# Nanobody variants against a bacterial plasmid stabilization protein

This site on a bacterial plasmid stabilization protein poses a problem of mixed chemistry. Its helices place leucines and tyrosines among lysines, an arginine and a glutamate, so a binder has to accommodate hydrocarbon surface and charged groups side by side.

Target sequence: MTIKPDKTFLKRAKKLLKRNPVLREVYKNLYGKLSSDPFDSTLHTHALTGDLRGKYACSLTYELRIIFKLSDDTIHLLDIGTHDEVY

Starting nanobody (VHH): QLQLQESGPGLVKPSETLSLTCTVSGGSGLDLNYFWGWIRQPPGKGLEWIGDIFAGGLSVYNPSLENRVTISVDTSKNQFSLKLSSVTAADTAVYYCARIEYTAESRAVADVRGQGTLVTVSS

Numbering is sequential along each chain and follows no antibody scheme. All structures and outcomes are computed rather than measured, with each effect taken from a comparison of scores for predicted interfaces. Each candidate is made by mutating the incumbent, the best nanobody so far.

## CDR2 and CDR3 on the helical face

Candidate 1 combines F54R and L58D and is far inferior by the score. In the starting design, F54 lies against target Y27, K28 and Y31, while L58 covers target A13, K14, L17 and Y27. The variant cannot be placed reliably. Charged groups probably suit this largely nonpolar patch poorly, though neither mutation is isolated.

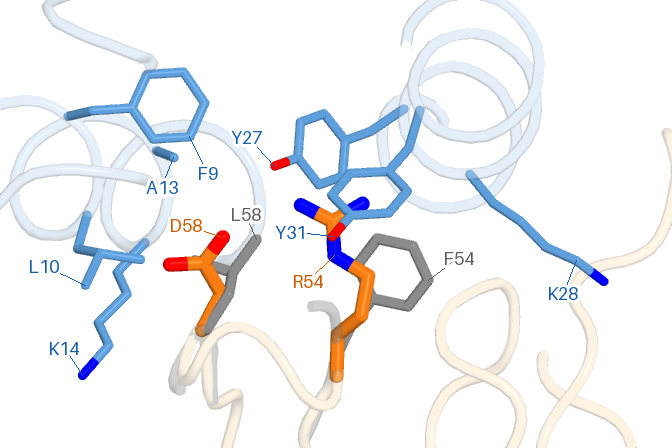
F54R and L58D are laid onto the earlier pose near target L10, K14, Y27 and Y31, with old side chains gray, new ones orange and target residues blue. The close-ups each come from a single predicted structure, whose polar contacts are dashed; the text follows the consensus of the predictions, so the two can differ.

Candidate 2 carries V60F and Y102P, and predicted affinity rises sharply. V60 touches target K18 and R24, whereas the larger F60 reaches target K14 and L17. Proline gives up the tyrosine's hydrogen bond to target R24 and rests against target R24, E25 and K28. Elsewhere, binder D52 gains a salt bridge to target R24. Both mutations pass into the incumbent.

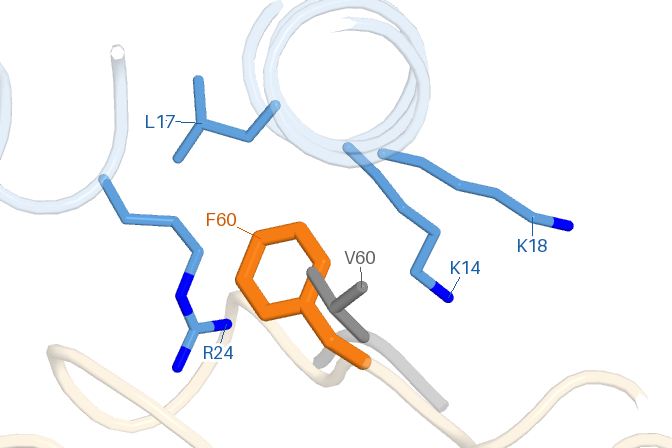
V60F is shown with target K14, L17, K18 and R24.

Candidate 3, the reversion P102Y, is superior by the score and becomes the incumbent. Tyrosine recovers the hydrogen bond to target R24, and its backbone bonds to target E25. Only V60F now separates this design from the start, so the large gain belongs to F60, plausibly because its ring covers more hydrocarbon than valine can.

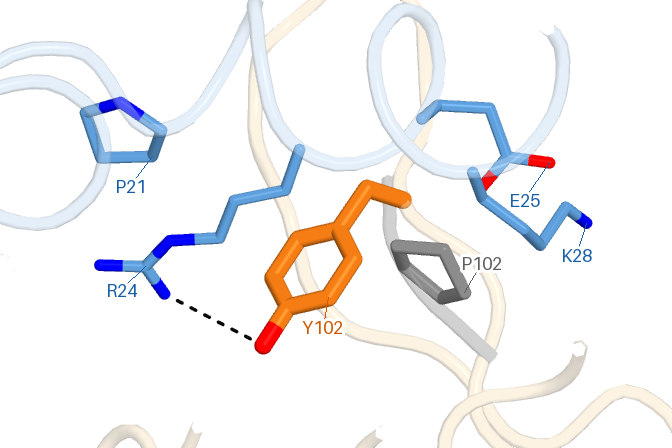
P102Y is shown with target P21, R24, E25 and K28.

## Around target R24, E25 and K28

With F35Y and Y102D in candidate 4, predicted affinity falls steeply. F35 in CDR1 contacts target R24 and K28; Y35 keeps the lysine contact and hydrogen-bonds to target E25. D102 loses both of the tyrosine's hydrogen bonds and sits close to that same glutamate. Repulsion is a reasonable suspect, but F35Y may share the cost.

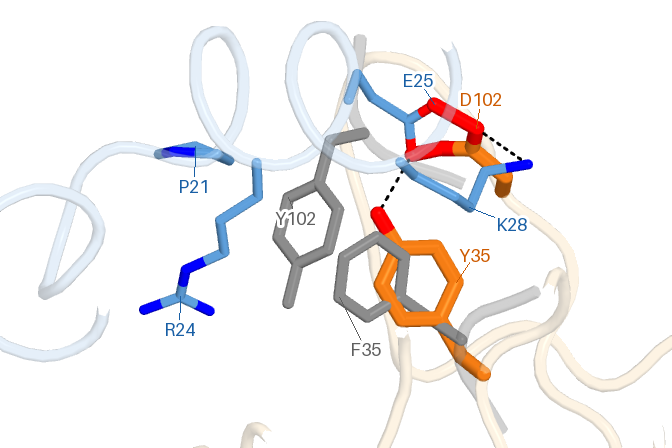
F35Y and Y102D appear beside target R24, E25 and K28.

Candidate 5, Y102F alone, is predicted to be very harmful. The ring still lies on target R24 and the backbone still bonds to target E25, but the hydrogen bond to the arginine disappears with the hydroxyl. That loss may contribute, although it does not explain the size of the drop, since proline also lacks the bond and costs less.

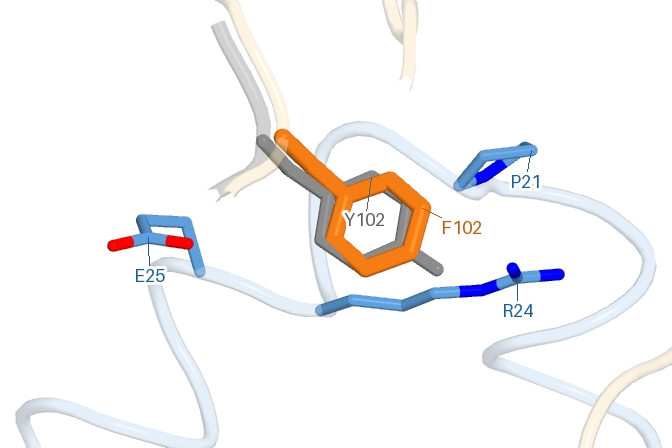
Y102F appears beside target P21, R24 and E25.

Candidate 6 pairs Y34Q with Y102D and is inferior by the score. Binder position 34 only grazes target K28 with either side chain. This time D102 forms a salt bridge with target R24 and touches target P21, which apparently does not make up for the tyrosine's contacts and the packing lost elsewhere.

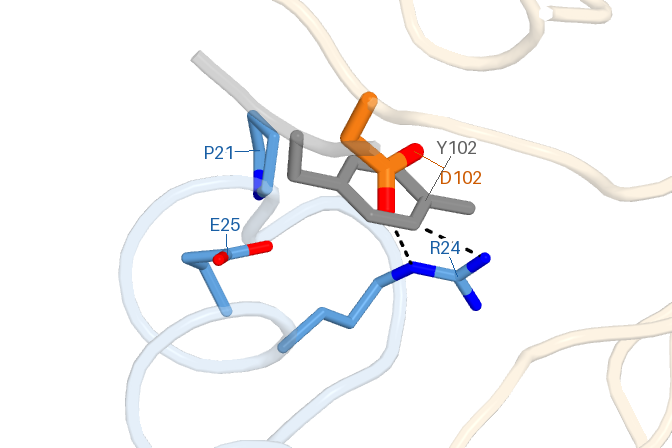
Y102D is drawn with target P21, R24 and E25.

Candidate 7, Y34S, is predicted to be harmless. Serine, like tyrosine, hardly reaches target K28, suggesting that the large ring contributes little in this pose. With no gain, the incumbent keeps Y34.

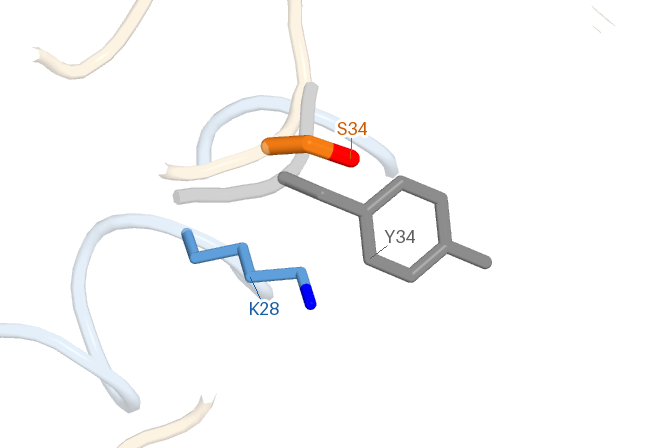
Y34S is drawn with target K28.

## The flanks near target L10 and E25

Candidate 8 introduces G57E and E101R, a pair predicted to be helpful. G57 scarcely meets target K14, whereas E57 extends onto target P5 and L10. In CDR3, E101 holds a negative charge close to target E25; R101 removes that pairing while making little contact itself. Added packing, relief of repulsion or both could account for the gain. Both mutations are carried forward.

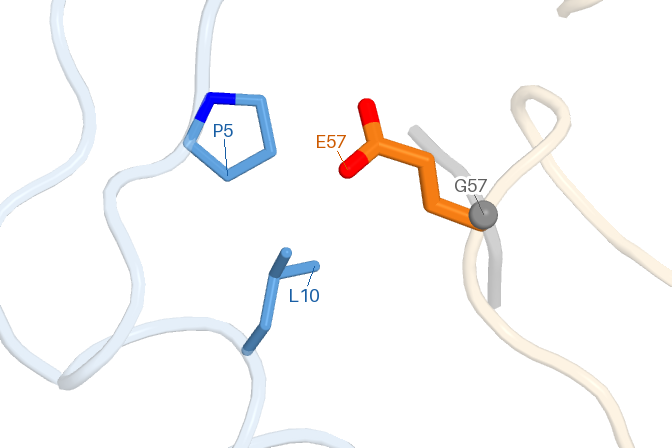
G57E is shown against target P5 and L10.

Predicted affinity falls with L58E in candidate 9. Glutamate retains the leucine's contacts with target L10, K14 and Y27 and even adds a hydrogen bond to that tyrosine. The likely cost is partial burial of a carboxylate, which one hydrogen bond may not repay. L58 stays.

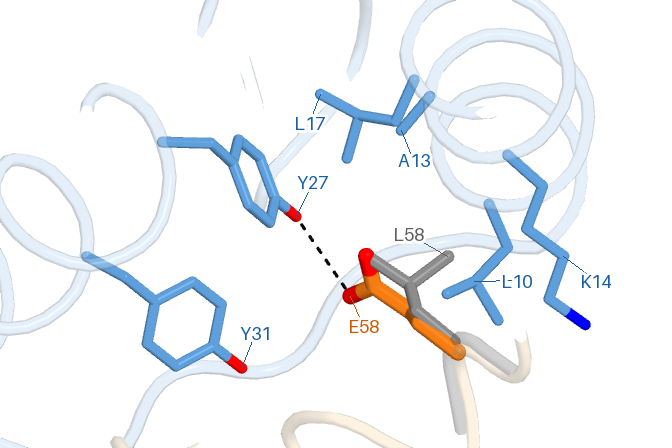
L58E is shown among target L10, K14, L17 and Y27.

## From target L17 to E25

Candidate 10, Y102H, is about level with the incumbent by the score and is not adopted. Histidine keeps the packing against target R24 and the backbone bond to target E25, but lacks the hydrogen bond to the arginine. That bond therefore looks dispensable in this background. A ring with some polarity may be what matters, which would fit the poor result for phenylalanine.

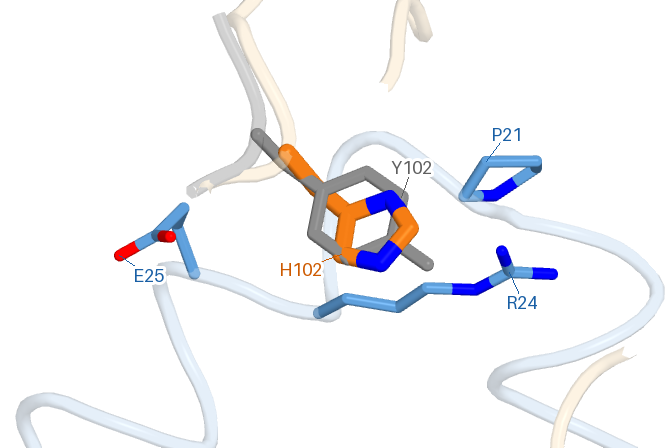
Y102H appears with target P21, R24 and E25.

Candidate 11 joins F60Y to Y102N and is far inferior by the score. F60 spans target L17, K18 and R24, and Y60 loses the leucine contact. The short N102 only skims target R24 and E25, where tyrosine both packs and hydrogen-bonds. Either loss could drive the result.

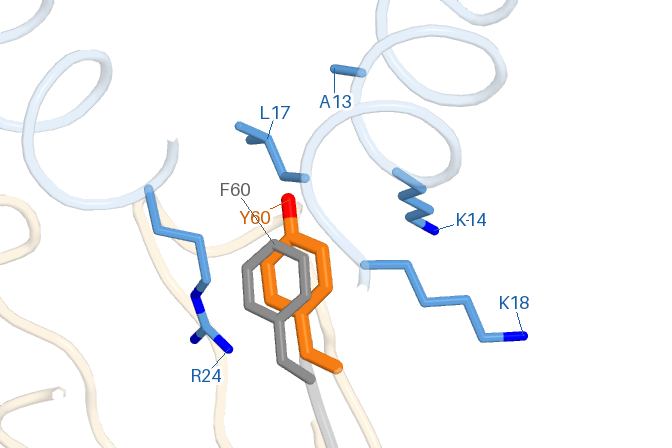
F60Y appears with target L17, K18 and R24.

In candidate 12, S106R and R107G leave predicted affinity essentially unchanged. S106 touches target P21 and bonds to the backbone of target V22, while R106 finds no lasting partner. Binder position 107 has none before or after. The serine's contacts seem expendable, but the incumbent stands.

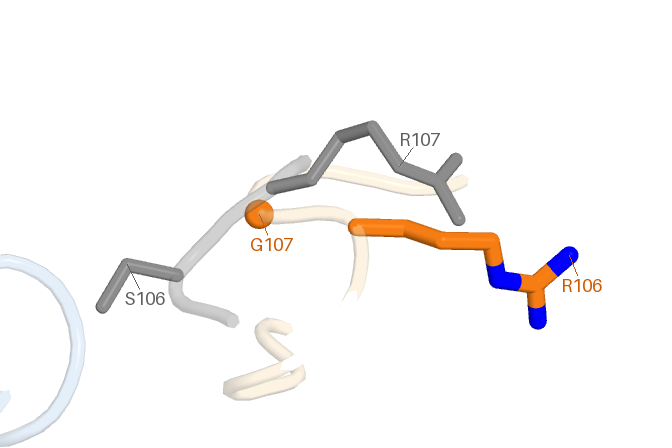
S106R and R107G are shown with the old binder laid onto the new pose and no target residue close enough to draw.

## CDR1 and CDR2 across the helices

Candidate 13 makes the single mutation F54L, and predicted affinity drops sharply. F54 contacts target Y27, K28 and Y31; leucine keeps the two tyrosines but loses the lysine, and the nanobody adopts a different pose. Hydrophobicity alone seems insufficient here, and the broad, flat ring may help set the orientation.

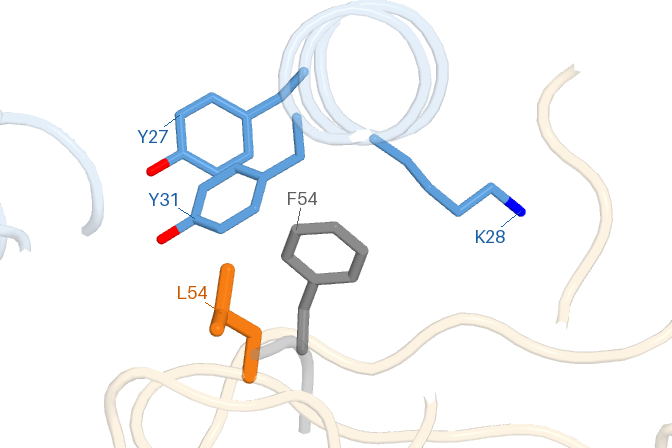
F54L is drawn with target Y27, K28 and Y31.

Candidate 14, with F60D and S106V, is predicted to be very harmful. The pose changes, and D60 forms a salt bridge with target K28 in place of the ring's packing on target L17, K18 and R24. V106 meets target E25, K28 and N29, away from the serine's former partners. Losing the ring plausibly drives the shift, although the pair does not isolate it.

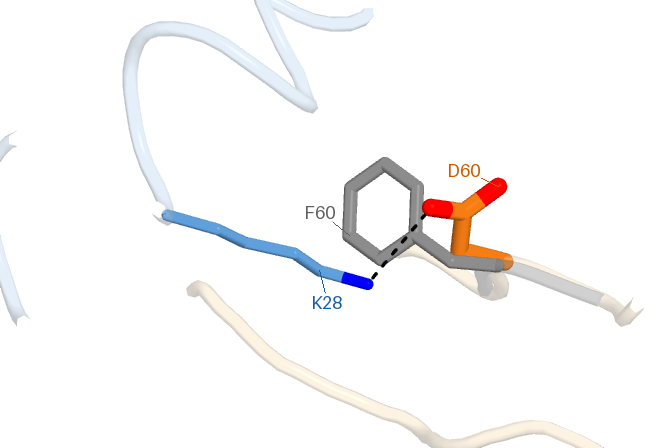
F60D is shown near target K28, with the old binder laid onto the new pose.

N33M and F54V together make candidate 15 inferior by the score. M33 keeps the asparagine's contact with target Y31 and adds target G32. V54 touches target Y27 and K28 but no longer reaches target Y31. This fits a preference for a ring at binder position 54, though the methionine's effect cannot be separated.

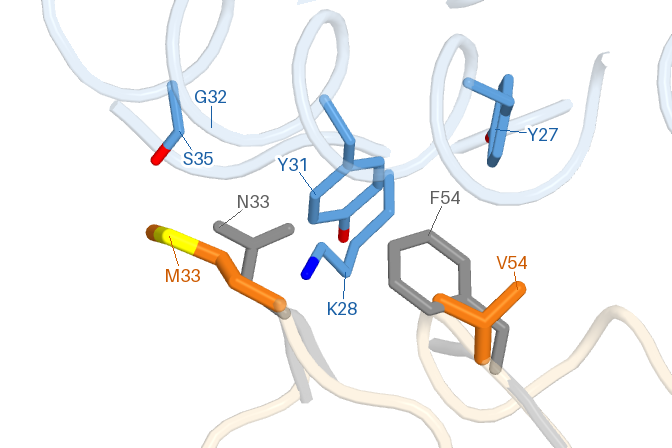
N33M and F54V appear with target Y27, K28, Y31 and G32.

Candidate 16 combines N33Q with Y102H and is predicted to be harmless, with no gain to carry forward. Glutamine rests on target Y31 as asparagine does. H102 again keeps the packing on target R24 and the backbone bond to target E25, supporting histidine as a substitute for tyrosine.

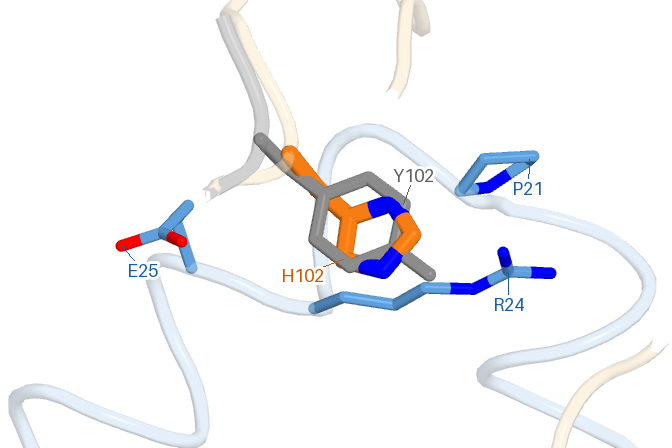
Y102H is shown beside target P21, R24 and E25.

Candidate 17 carries Y34W and F60D, and predicted affinity falls a long way. In the altered pose, W34 only brushes target Y31, whereas Y34 lies on target K28. D60 again trades the ring's packing for a salt bridge to that lysine. The same behavior alongside two different mutations points to F60D as the likely cause.

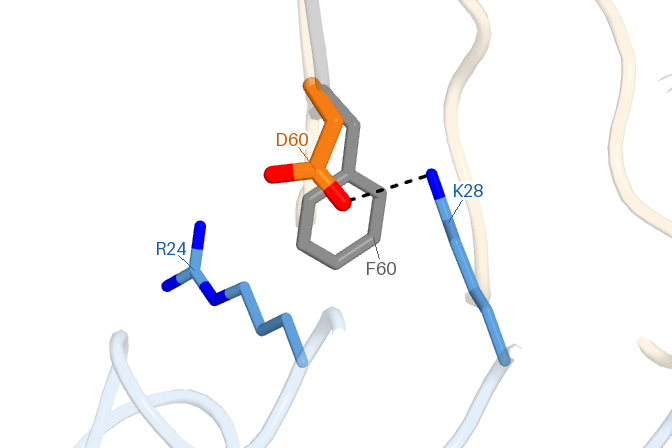
F60D is drawn with target K28, with the old binder overlaid on the new pose.

## The whole interface

The best design is candidate 8, which carries V60F, G57E and E101R. It is far superior to the start by the score, and its interface is predicted with confidence.

Final sequence: QLQLQESGPGLVKPSETLSLTCTVSGGSGLDLNYFWGWIRQPPGKGLEWIGDIFAGELSFYNPSLENRVTISVDTSKNQFSLKLSSVTAADTAVYYCARIRYTAESRAVADVRGQGTLVTVSS

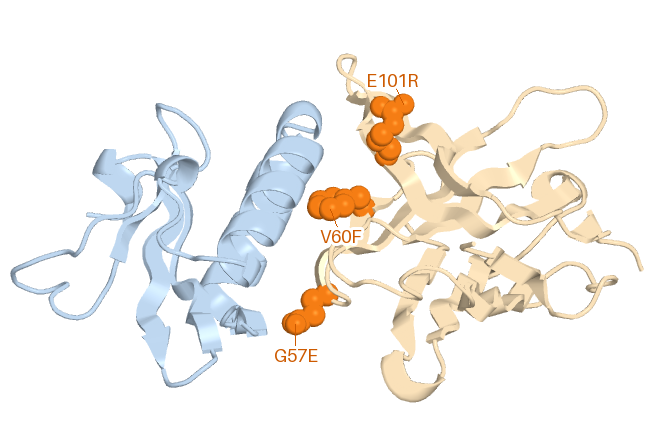
The final complex is shown with the target pale blue, the binder pale orange and the side chains changed by G57E, V60F and E101R as orange spheres.

The predictions favor a nonpolar core in CDR2: F54 against target Y27, K28 and Y31, L58 against target L10, K14 and Y27, and F60 across target L17, K18 and R24. The target's basic residues appear to serve largely as packing surfaces, although framework E66 of the binder makes a salt bridge to target K18. In CDR3, position 102 does best with a polar ring, tyrosine or histidine, lying on target R24. Binder E57 and R101 are favored as a pair, while positions 33, 34, 106 and 107 tolerate at least some substitutions.

The predictions argue against smaller aliphatic side chains at binder position 54, phenylalanine or aspartate at 102, and charges within the CDR2 core. Although this face is rich in positive charge, variants that swap a core packing residue for a carboxylate lose predicted affinity even when they gain a hydrogen bond or salt bridge.